# Nanobody swaps against YcgL domain-containing protein Sde_1339

Target, Sde_1339 from Gammaproteobacteria: MIVDIYRSAKKEGMYLYVPRNKALDELPEPLMKQFGRADHSMVLVLTPEKKLARASVEKVIESIENQGFYLQMPPPPESYMNEIPNDKMPR

Starting nanobody, numbered sequentially rather than by an antibody scheme: QVQLQESGGGLVQAGGSLRLSCAASGSIFSIRDMGWYRQAPGKQRELVAHSFSGIDPYYADSVKGRFTISRDNAKNTVYLQMNSLKPEDTAVYYCNAYVYGSSGRWRNYWGQGTQVTVSS

Predicted structure:
């Protein structure tokens, strides 16, 4: 499967994966409103053996087959920050 | 094939509240991607609020903080809680659903619309 990967100019760390031949104007308006301006980042060949940094290839392929895109959300804050809950921070 | 039934529109004074409901029915597919558009007289239909599975709800800037979308997946129903209503919110409100078809294309489905009128 060949995909285009777009980076959101609006939400840092958010990426949109679509099939190579899919125009973005074919995607739902609410999705594109949330995503904002889409800057093309790369073309990728997805195979079952491919490793992705923050997603499984199987999940990406399933999402594209079932809804025509995959939306990668920004990563959570560093896990070290989670060791000091905000309610214990000085006020 | 999807049918959408809106309810909850009406006449309300400025500063008041209304809650819109939209129940979806269809033969084959679970509907996860529902929301609301509105059309005021002489204006184009505009997206107000929309809920997609797996992402945060979208809100138009003009309604942020006043409107809240929610859904009941068991009933295939989406709600729009509209608080602090203003005369400029007067419009026909349309329920909308996006459904991904086997053709590899997204399709839109629309309700008949419900009138919301906000008087001063």
């Amino acid at each position: 499967m060949i995909v285009d990967i777009y980076r959101s100019a609006k939400k840092e760390g958010m990426y949109l994966y679509v099939p190579r031949n899919k125009a973005l104007d074919e995607l739902p308006e609410p999705l594109m409103k949330q995503f904002g301006r889409a800057d093309h980042s790369m073309v990728l060949v997805l195979t079952p053996e491919k490793k992705l940094a923050r997603a499984s290839v199987e999940k990406v392929i399933e999402s594209i087959e079932n809804q025509g895109f995959y939306l990668q959300m920004p990563p959570p804050p560093e896990s070290y920050m989670n060791e000091i809950p905000n309610d214990k921070m000085p006020r | 094939q999807v049918q959408l039934q809106e309810s909850g529109g009406g006449l309300v004074q400025a500063g008041g509240s209304l809650r819109l409901s939209c129940a979806a029915s269809g033969s084959i597919f679970s509907i996860r991607d529902m929301g609301w558009y509105r059309q005021a007289p002489g204006k184009q239909r505009e997206l107000v609020a929309h809920s997609f599975s797996g992402i945060d709800p979208y809100y138009a800037d003009s309604v942020k903080g006043r409107f809240t979308i929610s859904r009941d997946n068991a009933k295939n129903t989406v709600y729009l809680q509209m608080n602090s209503l203003k005369p400029e919110d007067t419009a026909v409100y349309y329920c909308n659903a996006y459904v991904y078809g086997s053709s590899g294309r997204w399709r839109n489905y629309w309700g008949q619309g419900t009138q919301v009128t906000v008087s001063s």

Every structure and outcome here comes from computer prediction, with nothing measured in a lab.

## Trial 1: Y100→W

In the Y100→W variant, predicted recognition of the target is poorer. The binder's Y100, in CDR3, lies against target N66, Q67 and G68. Tryptophan keeps these neighbours and also reaches target K22, so lost contacts do not explain the drop. The starting design remains the current lead.

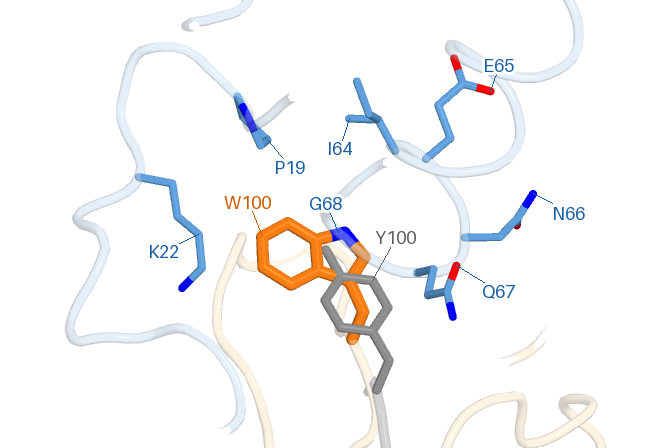
Y100→W near target K22 and N66–G68, with the old side chain gray, the new one orange and target residues blue. Each close-up shows one of several predicted models, with close polar atoms joined by dashes; the text goes by what most predictions agree on, which may be fewer bonds.

## Trial 2: H50→Y, F52→T, D56→V, Y58→T

Consider H50→Y, F52→T, D56→V and Y58→T, all in CDR2. Relative to the current lead, predicted affinity is sharply lowered. In the lead, H50 touches target P30, F52 covers P28 and P30, D56 makes a backbone hydrogen bond to Q34, and Y58 rests on K33 and Q34. The variant cannot be placed reliably. Trading aromatic rings for small threonines may strip away too much packing surface.

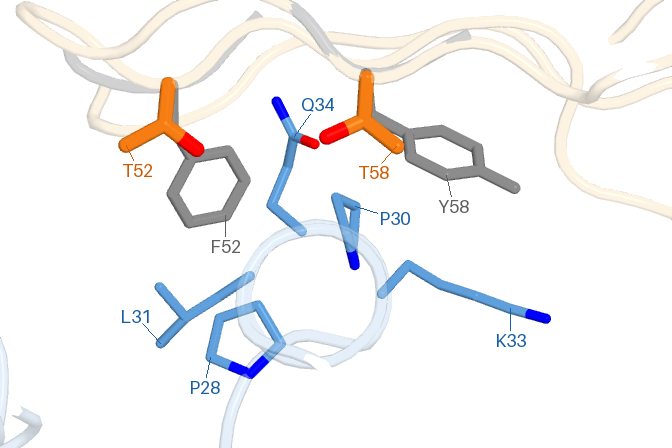
F52→T and Y58→T, overlaid on the lead's pose, near target P28, P30, K33 and Q34.

## Trial 3: I55→E, Y58→Q, Y98→Q, G104→R

With I55→E, Y58→Q, Y98→Q and G104→R, the binder is likely far poorer than the current lead. No dependable pose emerges. Polar side chains replace those that packed against target L71 (I55), K33 and Q34 (Y58), and P28 and P30 (Y98). Arginine also brings positive charge where G104's backbone bonded to target K22. Any of these could contribute.

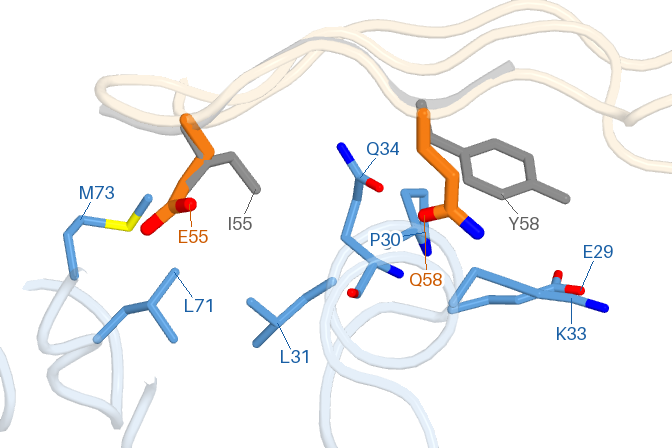
Y58→Q and I55→E, overlaid on the lead's pose, near target K33, Q34, L71 and M73.

## Trial 4: P57→Q

Given P57→Q, the model expects greatly diminished binding. The binder's P57 makes a backbone hydrogen bond to target Q34, and the variant has no trustworthy pose. Proline restricts backbone motion, so it may help hold CDR2 in shape for that bond.

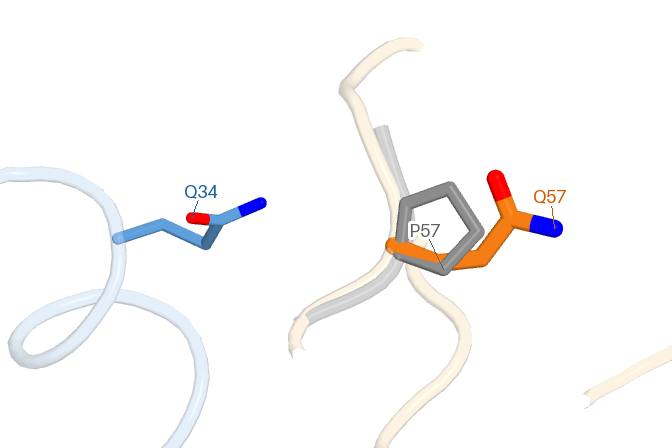
P57→Q, overlaid on the lead's pose, beside target Q34.

## Trial 5: D33→Y, Y98→L

Carrying D33→Y and Y98→L, the binder is predicted to attach more firmly. In CDR1, D33 had no steady contact, whereas Y33 hydrogen-bonds to target Q67, as its neighbour R32 now does too. L98 takes over tyrosine's packing on target P28 and P30, whose nonpolar rings suit leucine, and binder F52 gains target L31. The credit cannot be divided between the swaps, and both enter the current lead.

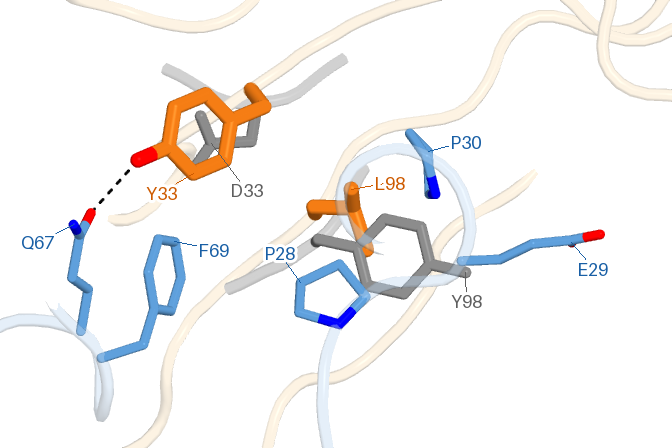
Y98→L and D33→Y near target P28, P30, Q67 and F69.

## Trial 6: F52→L, S53→Q, D56→G, L98→H

In the variant with F52→L, S53→Q, D56→G and L98→H, predicted recognition is better. L52 keeps phenylalanine's contacts with target P30 and L31 and adds Q34. D56 had come to only graze Q34, but G56 and P57 now both bond to it through the backbone, perhaps helped by glycine's flexibility. Position 53 still has no steady contact, and H98 stays on target P28 and P30. Although binder R32 and Y33 lose their bonds to Q67, the set wins, and all four swaps carry forward.

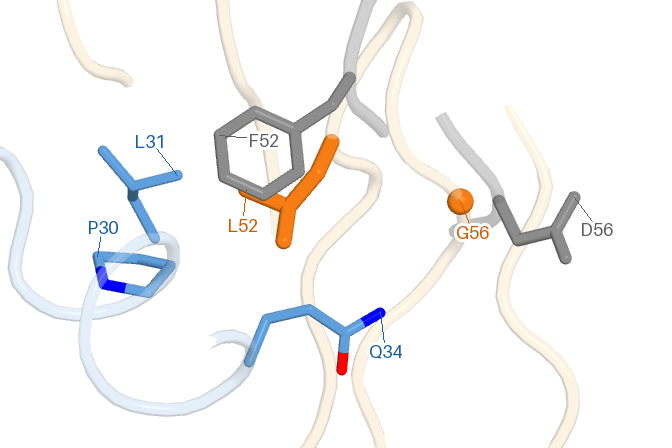
F52→L and D56→G near target P30, L31 and Q34.

## Trial 7: R32→K, Y100→D

Consider R32→K with Y100→D. Predicted affinity falls far below that of the current lead, and the placement becomes uncertain. Binder R32 was bonding to the backbone of target N66, while Y100 covered N66 through G68. Lysine offers fewer hydrogen-bond donors and aspartate has no ring, so both may loosen the hold on this loop.

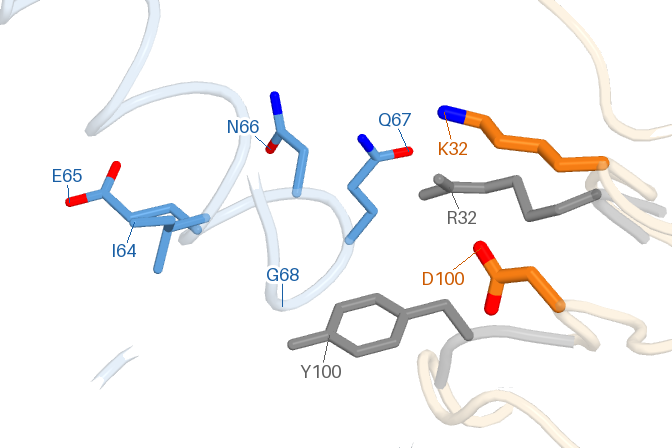
Y100→D and R32→K, overlaid on the lead's pose, near target N66, Q67 and G68.

## Trial 8: P57→R, Y100→A

P57→R and Y100→A likely make a much poorer binder than the current lead. The model finds no convincing arrangement. The pair removes both the rigid proline beside target Q34 and the ring over N66 through G68, and their effects cannot be separated.

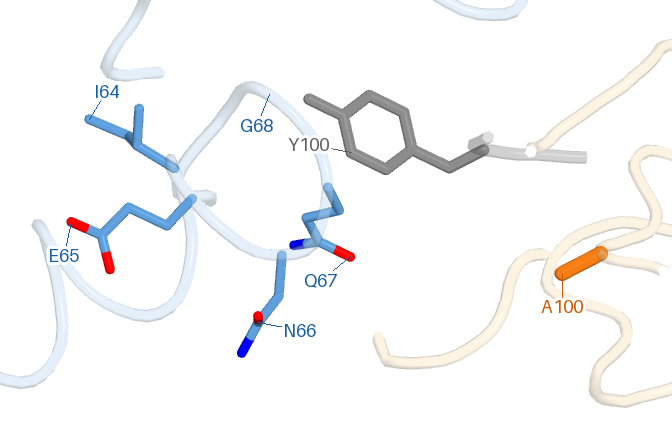
Y100→A, overlaid on the lead's pose, near target N66, Q67 and G68.

## Trial 9: H98→L

Given H98→L, the model expects improved binding. Both side chains sit on target P28 and P30, so the likely difference is chemical: leucine matches the nonpolar proline rings better than polar histidine does. Binder R32 shifts its bond from the N66 backbone to Q67, while Y33 lets go of target P28 and W106 of L27. L98 returns to the current lead. A winning set, like that of trial 6, can evidently include a swap worth undoing.

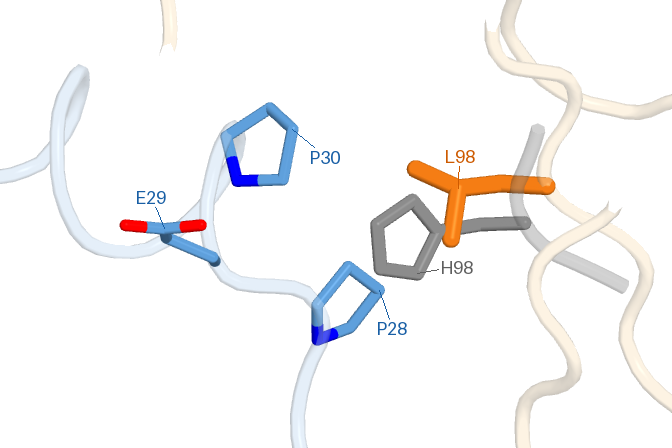
H98→L near target P28, E29 and P30.

## Trial 10: L52→I

Carrying L52→I, the binder is expected to attach less firmly. Isoleucine touches target P30 and Q34 just as leucine does, and binder R32 and I55 even gain contacts. The contacts do not explain the loss, though branching closer to the backbone may fit less well here.

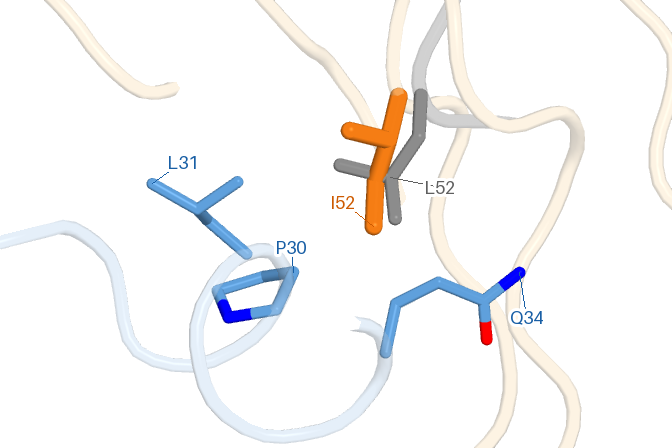
L52→I near target P30, L31 and Q34.

## Trial 11: Y58→S, Y100→H

In the Y58→S, Y100→H variant, predicted recognition is much poorer, with no reliable pose. Serine is probably too short to replace tyrosine against target K33 and Q34, and histidine offers a smaller ring to N66 through G68.

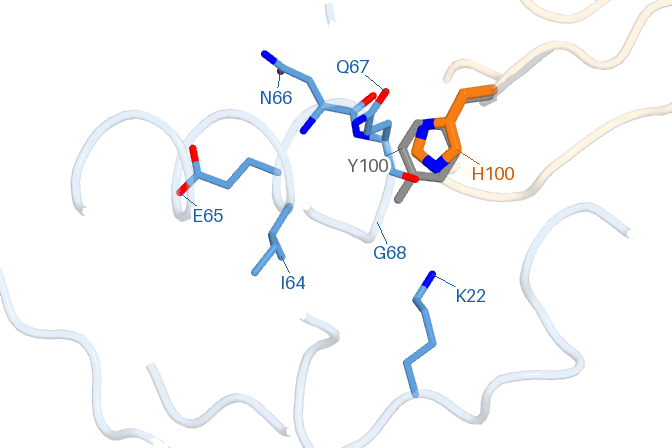
Y100→H, overlaid on the lead's pose, near target N66, Q67 and G68.

## Trial 12: G54→Q, P57→A, Y100→H, G104→N

Consider G54→Q, P57→A, Y100→H and G104→N. Relative to the current lead, predicted affinity is lowered. Q54 only brushes target M73, and A57 and N104 preserve the backbone bonds to Q34 and K22, so proline is not essential for the Q34 bond. H100 bonds to the backbone of target N66 and Q67 but leaves G68. Because a pose survives with H100 here, Y58→S becomes the stronger suspect in trial 11.

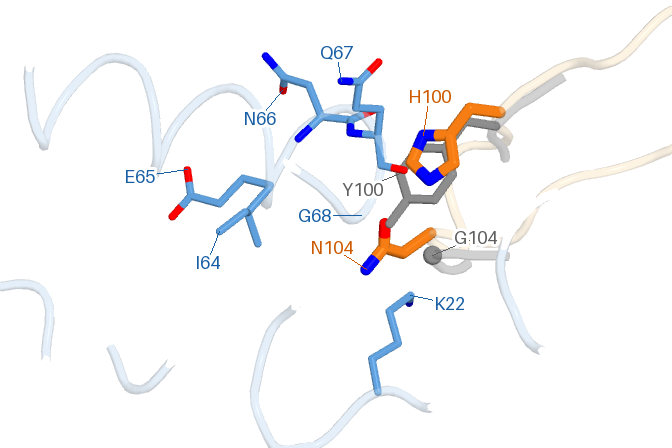
Y100→H and G104→N near target K22, N66, Q67 and G68.

## Trial 13: Y33→D, W106→Y

With Y33→D and W106→Y, the binder is likely far weaker than the current lead, and its position is unresolved. In the lead, Y33 lightly touches target Q67 and F69, while W106 in CDR3 spans P28, Q67 and F69 and bonds to the Q67 backbone. Shrinking both may leave this patch poorly covered.

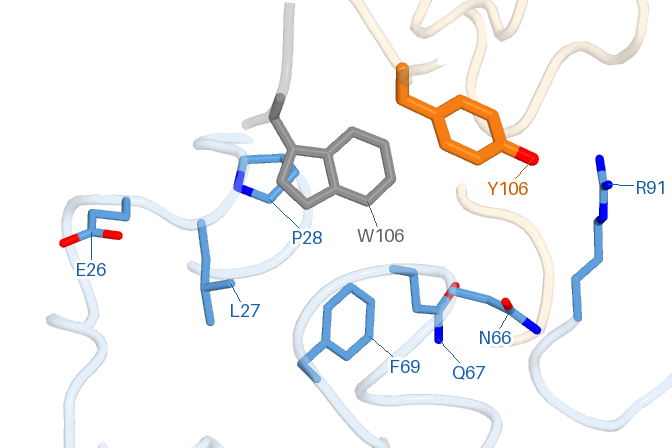
W106→Y, overlaid on the lead's pose, near target P28, Q67 and F69.

## Trial 14: L52→F, W106→Y

Given L52→F and W106→Y, the model expects severely diminished binding. Y106 keeps target P28 and the Q67 backbone bond but loses F69. F52 moves off target P30 and Q34 onto P28, L31 and F69. Despite some new contacts, the bonds from framework Y37 to target E29 and from G56 to Q34 disappear, suggesting that the whole binder sits differently.

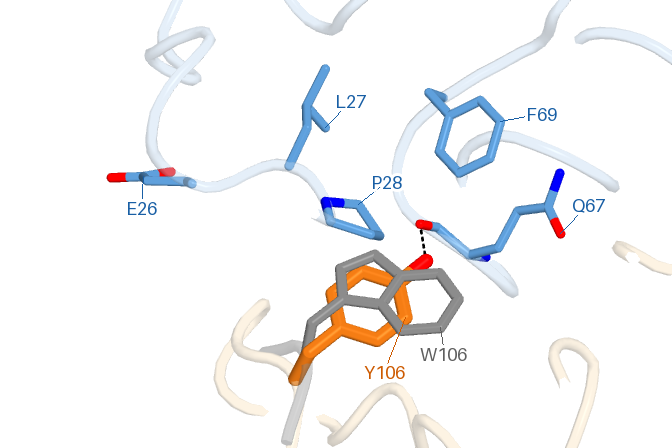
W106→Y near target P28, Q67 and F69.

## Trial 15: Y33→L

Carrying Y33→L, the binder is predicted to attach much less firmly. Leucine settles on target P28 in place of tyrosine's light touch on Q67 and F69, and binder G56 loses its bond to Q34. Tyrosine may help orient the binder, mattering more than its sparse contacts suggest.

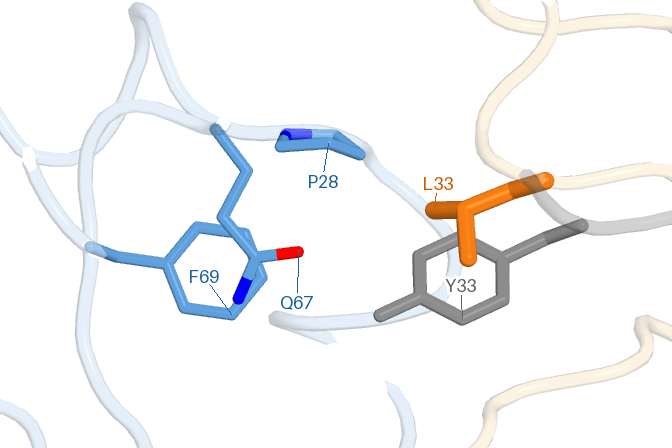
Y33→L near target P28, Q67 and F69.

## Trial 16: G54→D, G56→S, Y58→T, L98→F

In the variant with G54→D, G56→S, Y58→T and L98→F, predicted recognition is far poorer. D54 has no steady partner, S56 keeps the backbone bond to target Q34, and F98 stays on P28 and P30. T58 trades packing on K33 and Q34 for a hydrogen bond to Q34. Binder Y37, L47 and P57 lose their contacts with E29, P30 and Q34, respectively. The damage is widespread and cannot be assigned to one swap.

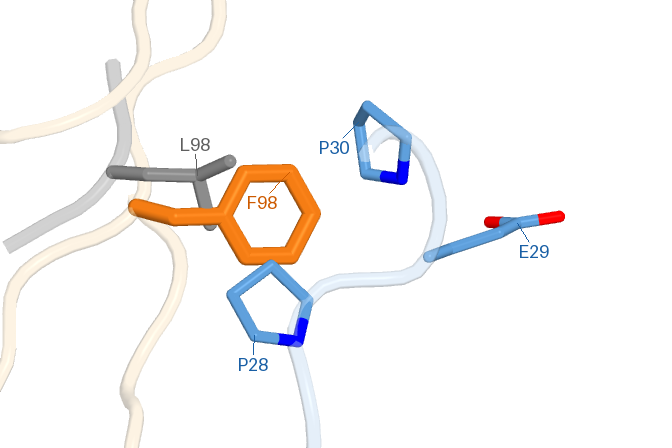
L98→F near target P28, E29 and P30.

## Trial 17: G56→F

Consider G56→F. Relative to the current lead, predicted affinity is lowered. The backbone bond to target Q34 persists and binder Y33 gains a bond to Q67, so the contacts give no clear cause. The ring adds no steady packing and may cost the loop useful flexibility.

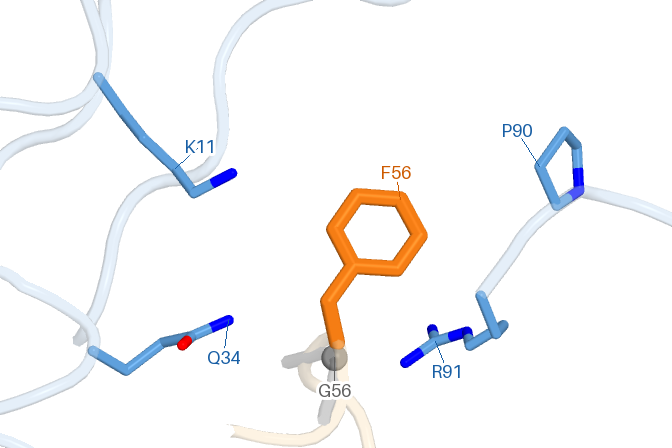
G56→F near target K11, Q34, P90 and R91.

## Trial 18: F29→Y, Y100→W

F29→Y and Y100→W likely give a much poorer binder than the current lead, with no settled pose. Binder F29, in CDR1, had no steady target contact, so any effect there may be indirect. W100 replaces the tyrosine on target N66 through G68, a swap that was unfavorable alone in trial 1.

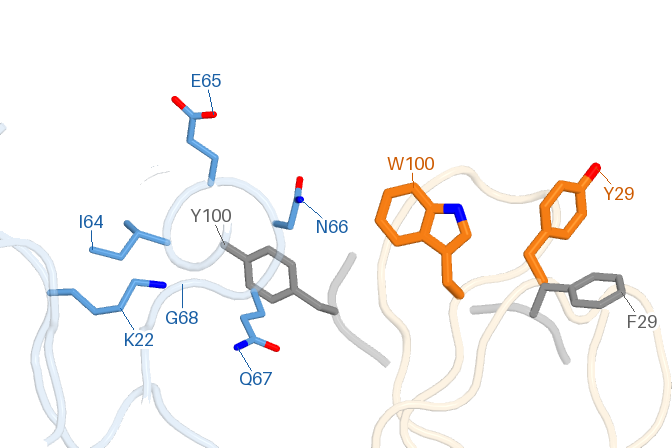
Y100→W and F29→Y, overlaid on the lead's pose, near target K22 and N66–G68.

## What this target wants

The best design comes from trial 9 and carries D33→Y, F52→L, S53→Q, D56→G and Y98→L. It is predicted to bind far better than the start, with moderate confidence in the modelled interface.

Its sequence: QVQLQESGGGLVQAGGSLRLSCAASGSIFSIRYMGWYRQAPGKQRELVAHSLQGIGPYYADSVKGRFTISRDNAKNTVYLQMNSLKPEDTAVYYCNALVYGSSGRWRNYWGQGTQVTVSS

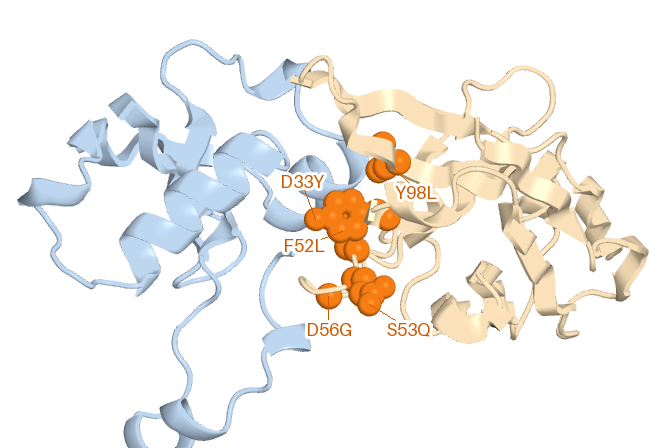
The whole final complex, with the target pale blue, the binder pale orange and side chains that differ from the start as orange spheres.

The predictions favor nonpolar packing around target P28 and P30, with leucine over histidine at binder position 98 and over isoleucine at 52. Binder L47 and H50 also touch P30, Y37 bonds to target E29, and I55 covers L71 and M73. At target Q34, the predictions favor backbone bonds from G56 and P57, with Y58 lying across K33 and Q34. Around target Q67, they favor Y33, Y100 and W106, accompanied by a hydrogen bond from R32, while the G104 backbone holds target K22.

The swaps to avoid on single-swap evidence are leucine at 33, isoleucine at 52, phenylalanine at 56, glutamine at 57, histidine at 98 and tryptophan at 100. Every variant that shrinks Y58, Y100 or W106 is also predicted to bind worse, though always alongside other swaps. Overall, the predictions favor keeping these aromatic rings and fitting the target's prolines closely over simply adding bulk or contacts.